The starting design is an 87-residue helical minibinder that lays its second and third helices against the target, a phage tail assembly protein from Spirochaetales.

Starting design: SEDEREIERILRRFRKRARKRVRKIERLAKRLPPEEERDALILARVIVKHAEGFAAASGDPEIARQYTDGGVKPLDAVIEAIEKALA

Target: MKTFYLKHPVSLGERTITELTLQDPHVRHLMRTDAYGVNTIAADVALCSALSGESEALLANLHIEDWALIRVELQKIYAVFFGVKAEMENNADEQNPTKAAD

Structure prediction before any mutation:
Amino acid sequence: MKTFYLKHPVSLGERTITELTLQDPHVRHLMRTDAYGVNTIAADVALCSALSGESEALLANLHIEDWALIRVELQKIYAVFFGVKAEMENNADEQNPTKAAD
Amino acid sequence: SEDEREIERILRRFRKRARKRVRKIERLAKRLPPEEERDALILARVIVKHAEGFAAASGDPEIARQYTDGGVKPLDAVIEAIEKALA
């Protein structure tokens, strides 16, 4: 379980949050990403929604500075699910530019 | 590059291993209640797409192997869970 204290509080309608808590991940949370392609913002927002209980619509209003920190945690969750050991920086499609050279 | 060719070999092997398991999941899941069948198929699809996608984007054969092996094991676990539920 991990809590993010938002630099930019986010609102949808009358709901405003100043912090976002991601629960411990379970398989059912990953299943929420099924509608979306791998390595998409939409899939990451769906996982974040499942873990936090906040709607995808509210999370779509997050400031990109706050989102950047949250996304790092989401990438760690993916790596843990698949048992991948080198995952502090494992954003497989975004963080491996030298490995895409060929 | 040699690494890219190795990753492609890993992906081809994974696709074959995954397809076999997904077909078995589909066959077994038909015996489950409809909601449980739906969840099993969603889970299998999520496992395969993430394992393949992260492996393909890794640029590193060792990381690709880890993602694809990490995708096969949960598929086997889904099969075992369905078999236990049907016993």

On the binder's second helix, Asp39, Ile42, Leu43 and Val46 cover a patch formed by the target's Val27, Leu30, Met31 and Asp34, while Arg45 and Lys49 form salt bridges with that aspartate. Further along, the binder's Ile47, His50, Ala51 and Phe54 meet the target's aromatic cluster of Tyr78, Phe81 and Phe82. From the third helix, Pro74 rests on target Phe81, and Ile63, Gln66 and Tyr67 gather around target Val84.

All structures and outcomes here come from computation, with no affinity measured. Each design is compared with its parent, the best design up to that point.

## Design 1: positions 41 and 50

Mutating leucine 41 to glutamate and histidine 50 to arginine is predicted to improve binding. Position 41 makes no lasting contact with the target in either form. Arg50 keeps the histidine's contacts with target Tyr78 and Phe82 but leaves Val38, and the backbone of binder Gly53 gains a hydrogen bond to target Asn39. Arginine is the likelier contributor, given its location, although the mutations are not tested separately. Both are carried forward.

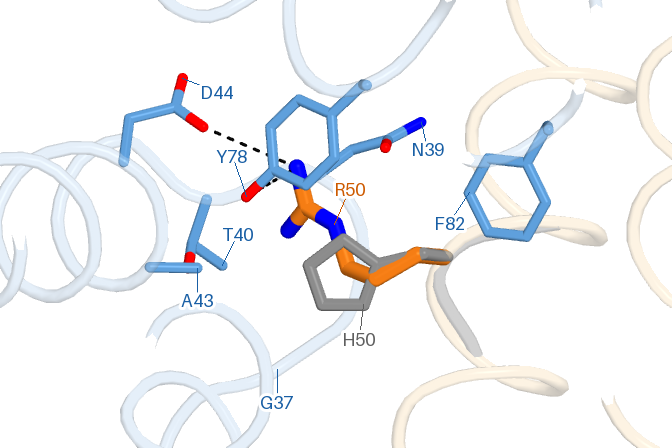
Histidine 50 to arginine, with the old side chain in gray, the new in orange and target residues, including Tyr78 and Phe82, in blue. Throughout, dashed lines are the polar contacts of just the one model drawn; the text goes by what most predictions agree on, which may be fewer bonds.

## Design 2: positions 49 and 67

With lysine 49 changed to glutamate and tyrosine 67 to histidine, the modelled interface deteriorates sharply, and the binder cannot be placed reliably. In the parent, Lys49 pairs with target Asp34 and hydrogen-bonds to the backbone of Asp34 and Tyr36, while Tyr67 lies against target Phe82 and Val84. Glutamate would set like charges together and histidine would offer less hydrophobic surface, so either could be responsible.

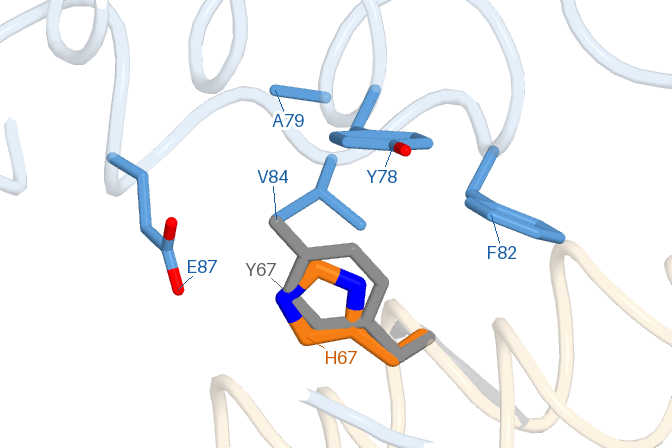
Tyrosine 67 to histidine, near target Tyr78, Phe82, Val84 and Glu87.

## Design 3: position 70

Changing glycine 70 to leucine brings a large predicted loss. The glycine, on the third helix, only grazes target Phe82, and there may be no room there for a branched side chain. The variant's placement is too uncertain to confirm a clash.

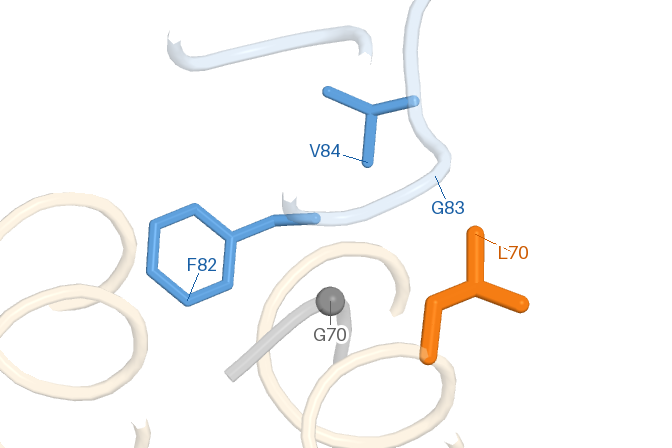
Glycine 70 to leucine, beside target Phe82, Gly83 and Val84.

## Design 4: positions 57 and 66

The design combining alanine 57 to proline with glutamine 66 to asparagine is predicted to bind far worse, and has no dependable binding geometry. Proline could distort the second helix where Ala57 brushes target Asn39. Asparagine may be too short to preserve the glutamine's contact with target Val84 and its hydrogen bond to the Lys85 backbone. The two effects cannot be separated.

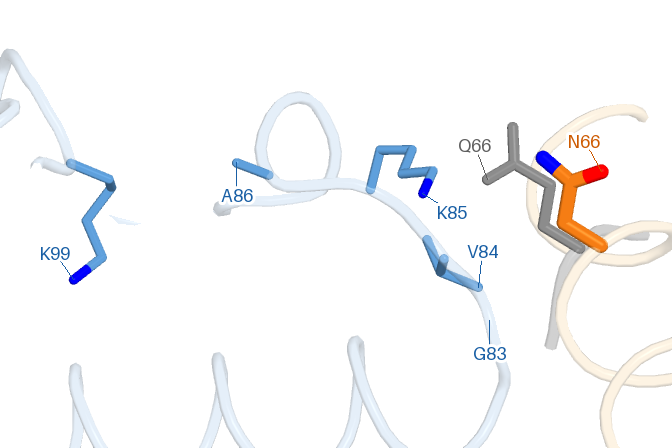
Glutamine 66 to asparagine, near target Val84, Lys85 and Ala86.

## Design 5: positions 13 and 71

Together, arginine 13 to histidine and glycine 71 to methionine are predicted to be very harmful, leaving the binder's position unresolved. Arg13, on the first helix, has no persistent target contact, whereas Gly71 just reaches target Phe82. Crowding by methionine would echo design 3, but an effect of His13 cannot be excluded.

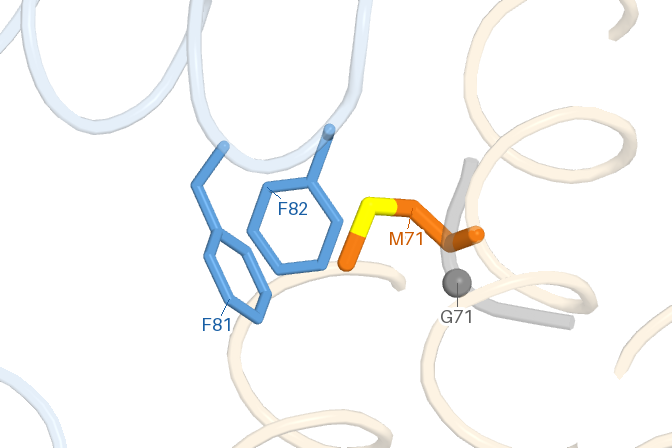
Glycine 71 to methionine, beside target Phe81 and Phe82.

## Design 6: position 50

Mutating arginine 50 to phenylalanine is predicted to impair binding. The ring retains target Tyr78 and Phe82 and adds Thr33 and Val38, but binder Lys49 loses its salt bridge to target Asp34, and Pro74 parts from target Phe81. Extra hydrophobic contact apparently does not replace a flexible, charged side chain here.

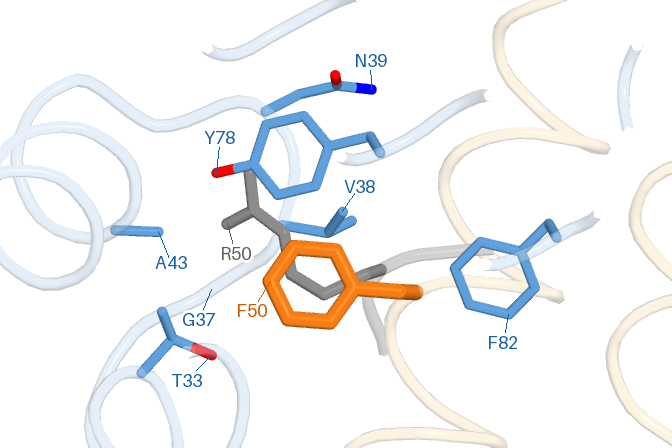
Arginine 50 to phenylalanine, among target Thr33, Val38, Tyr78 and Phe82.

## Design 7: position 47

The modelled interface deteriorates severely on changing isoleucine 47 to tyrosine. Isoleucine sits against target Phe81, and a larger ring with a polar hydroxyl probably fits this hydrophobic spot poorly. No trustworthy arrangement of the complex emerges to test that idea.

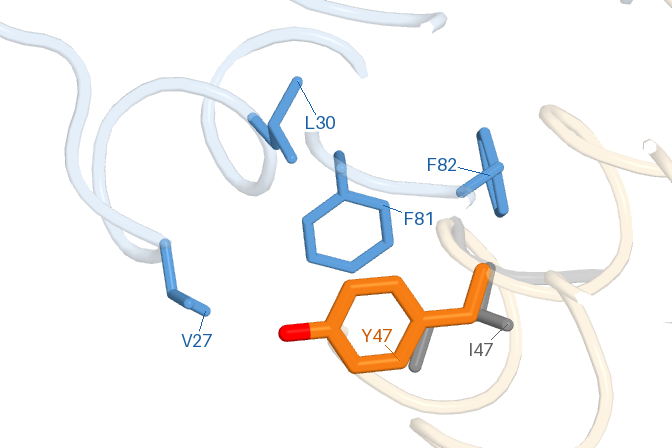
Isoleucine 47 to tyrosine, near target Val27, Leu30, Phe81 and Phe82.

## Design 8: position 62

The mutation of glutamate 62 to aspartate is predicted to be harmless, with essentially no change. Neither residue engages the target steadily from this third-helix position, and the charge is conserved. With no advantage, the mutation is not kept.

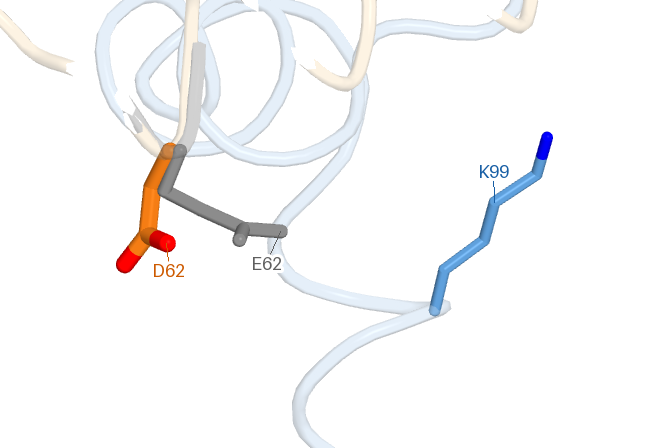
Glutamate 62 to aspartate, with target Lys99.

## Design 9: position 74

A large predicted gain follows from changing proline 74 to leucine. Proline touches only target Phe81, whereas leucine lies against both Phe81 and Phe82. Elsewhere, binder Arg50 gains a hydrogen bond to the target's Tyr36 backbone, and Val46 takes over from Leu43 at target Met31. Leucine probably covers the aromatic rings more fully and may also regularize the third helix. This design becomes the parent.

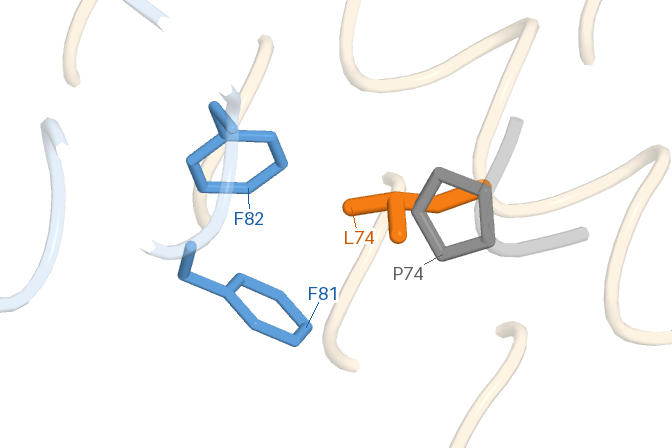
Proline 74 to leucine, against target Phe81 and Phe82.

## Design 10: position 63

With isoleucine 63 mutated to threonine, the design is predicted to bind much worse. Ile63 touches target Val84 in the starting design but has no stable target contact in the parent, and threonine makes none either. Binder Leu43 even regains target Met31, so the contacts do not explain the result. Threonine might weaken the binder's own fold.

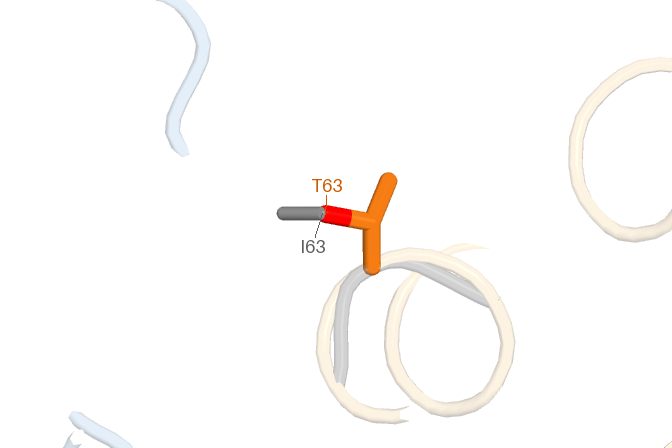
Isoleucine 63 to threonine, with no target residue close enough to be drawn.

## Design 11: position 50

Changing arginine 50 to tyrosine is predicted to be harmful. The parent's arginine now hydrogen-bonds to the backbone of target Tyr36 and Gly37 and touches Ala43. Tyrosine gives these up, bonding to Thr33 and touching Val38 while staying on Tyr78 and Phe82. As with phenylalanine, the salt bridge from binder Lys49 disappears, suggesting that these rings unsettle their neighbours.

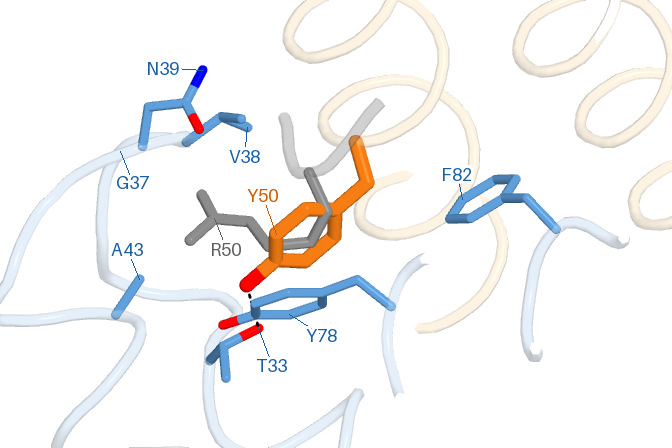
Arginine 50 to tyrosine, among target Thr33, Gly37, Val38, Tyr78 and Phe82.

## Design 12: position 47

Mutating isoleucine 47 to valine gives a predicted loss. Shorter by one carbon, valine only skims target Phe81 and Phe82, where isoleucine rests firmly on Phe81. Taken with design 7, this suggests a site with a narrow tolerance for size.

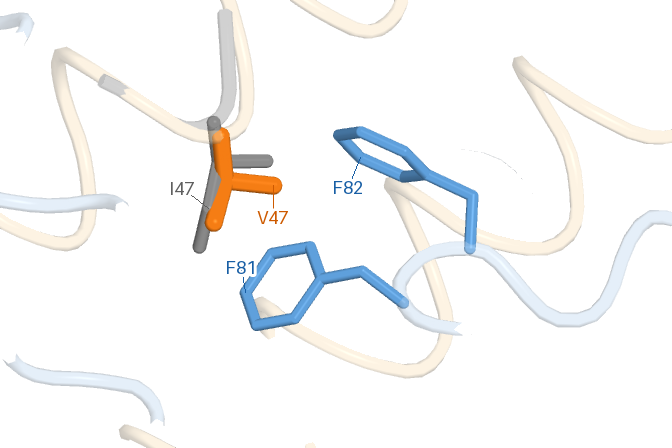
Isoleucine 47 to valine, beside target Phe81 and Phe82.

## Design 13: position 45

Replacing arginine 45 with leucine is predicted to impair binding greatly. Leucine hardly reaches target Asp34 and cannot form the arginine's salt bridge, and the one from binder Lys49 is lost as well. New hydrogen bonds between binder Arg50 and target Thr33 do not compensate, which points to charge pairing at Asp34 as an anchor.

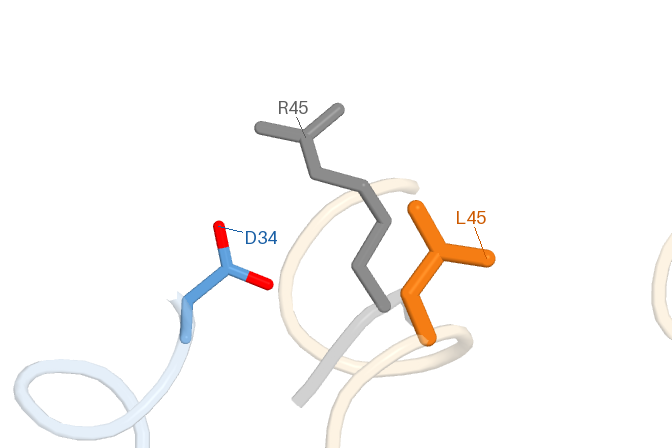
Arginine 45 to leucine, facing target Asp34.

## Design 14: position 50

The modelled interface deteriorates with the mutation of arginine 50 to glutamine. Glutamine keeps target Tyr78 and Phe82 and hydrogen-bonds to Thr33, but misses Ala43 and the backbone of Tyr36 and Gly37. Since the binder's salt bridges survive this time, arginine's own reach and charge seem to matter.

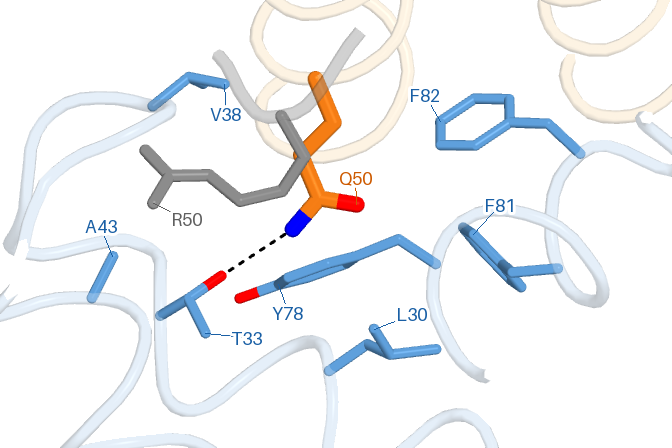
Arginine 50 to glutamine, near target Thr33, Ala43, Tyr78 and Phe82.

## Design 15: positions 50 and 54

A design carrying arginine 50 to histidine and phenylalanine 54 to tryptophan is predicted to bind worse. Tryptophan extends the contact at target Tyr78 to Val38, Asn39 and Gln75. Histidine, however, trades the arginine's backbone hydrogen bonds for a bond to target Thr33, and binder Ile47 separates from target Phe81. Losing arginine could account for the result, so tryptophan's own effect is unknown.

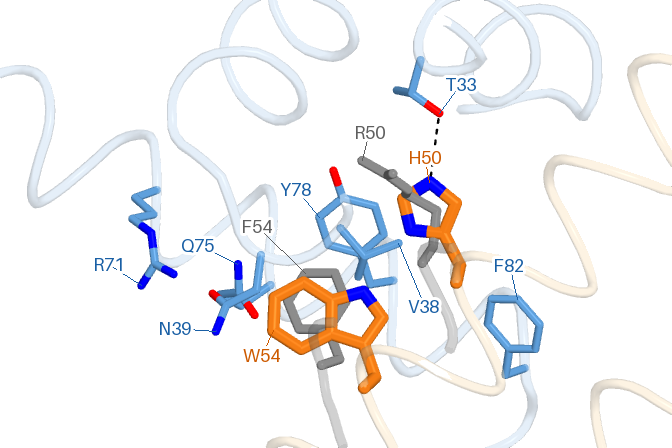
Arginine 50 to histidine and phenylalanine 54 to tryptophan, near target Thr33, Val38, Asn39, Gln75, Tyr78 and Phe82.

## Design 16: position 54

On changing phenylalanine 54 to leucine, the modelled interface improves. The ring contacts only target Tyr78, while leucine touches both Tyr78 and Phe82. Binder Arg50 also settles against target Thr33, hydrogen-bonding to its side chain and backbone. The smaller residue plausibly fits the aromatic cluster more closely and gives the arginine room. The mutation is kept.

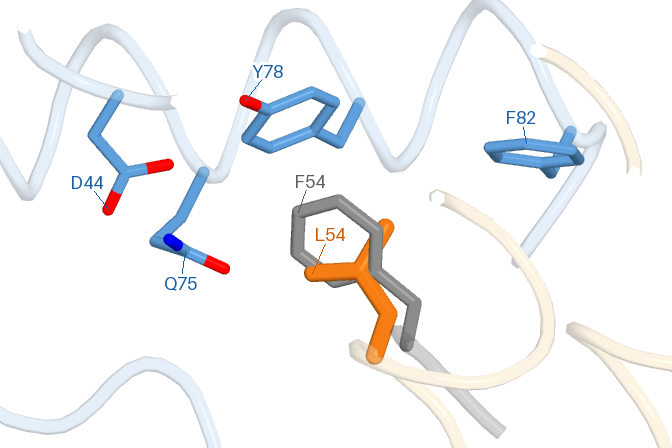
Phenylalanine 54 to leucine, near target Gln75, Tyr78 and Phe82.

## What the target asks of a binder

Design 16 is the best overall, combining Glu41, Arg50, Leu54 and Leu74. It is predicted to bind far better than the starting design, with a confidently modelled interface.

Final design: SEDEREIERILRRFRKRARKRVRKIERLAKRLPPEEERDAEILARVIVKRAEGLAAASGDPEIARQYTDGGVKLLDAVIEAIEKALA

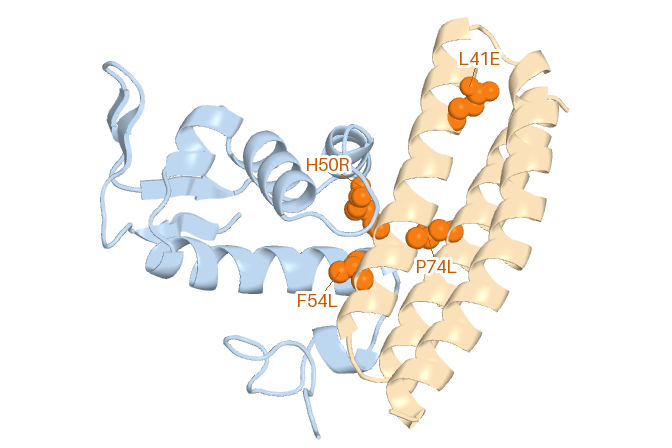
The final complex, with the target in pale blue, the binder in pale orange and the side chains that differ from the start as orange spheres.

The predictions favor medium-sized aliphatic side chains against the target's Tyr78, Phe81 and Phe82: leucine at binder positions 54 and 74, and isoleucine at 47. They also favor positive charge facing target Asp34, supplied by Arg45 and Lys49. At position 50 they prefer arginine, which can lie along the aromatic cluster while hydrogen-bonding to target Thr33 and the Tyr36–Gly37 loop. The binder's Ile42, Leu43 and Val46 around target Met31, and Gln66 and Tyr67 around target Val84, complete the modelled interface, though none is tested alone.

The changes to avoid, on these predictions, are removing the charge at 45, exchanging Arg50 for an aromatic or shorter polar residue, enlarging or shrinking Ile47, and putting threonine at 63. Bulk at Gly70 is also disfavored, as it may be at Gly71. Touching more target residues does not by itself improve the prediction: the favored designs add hydrophobic contact while keeping the salt bridges and backbone hydrogen bonds in place.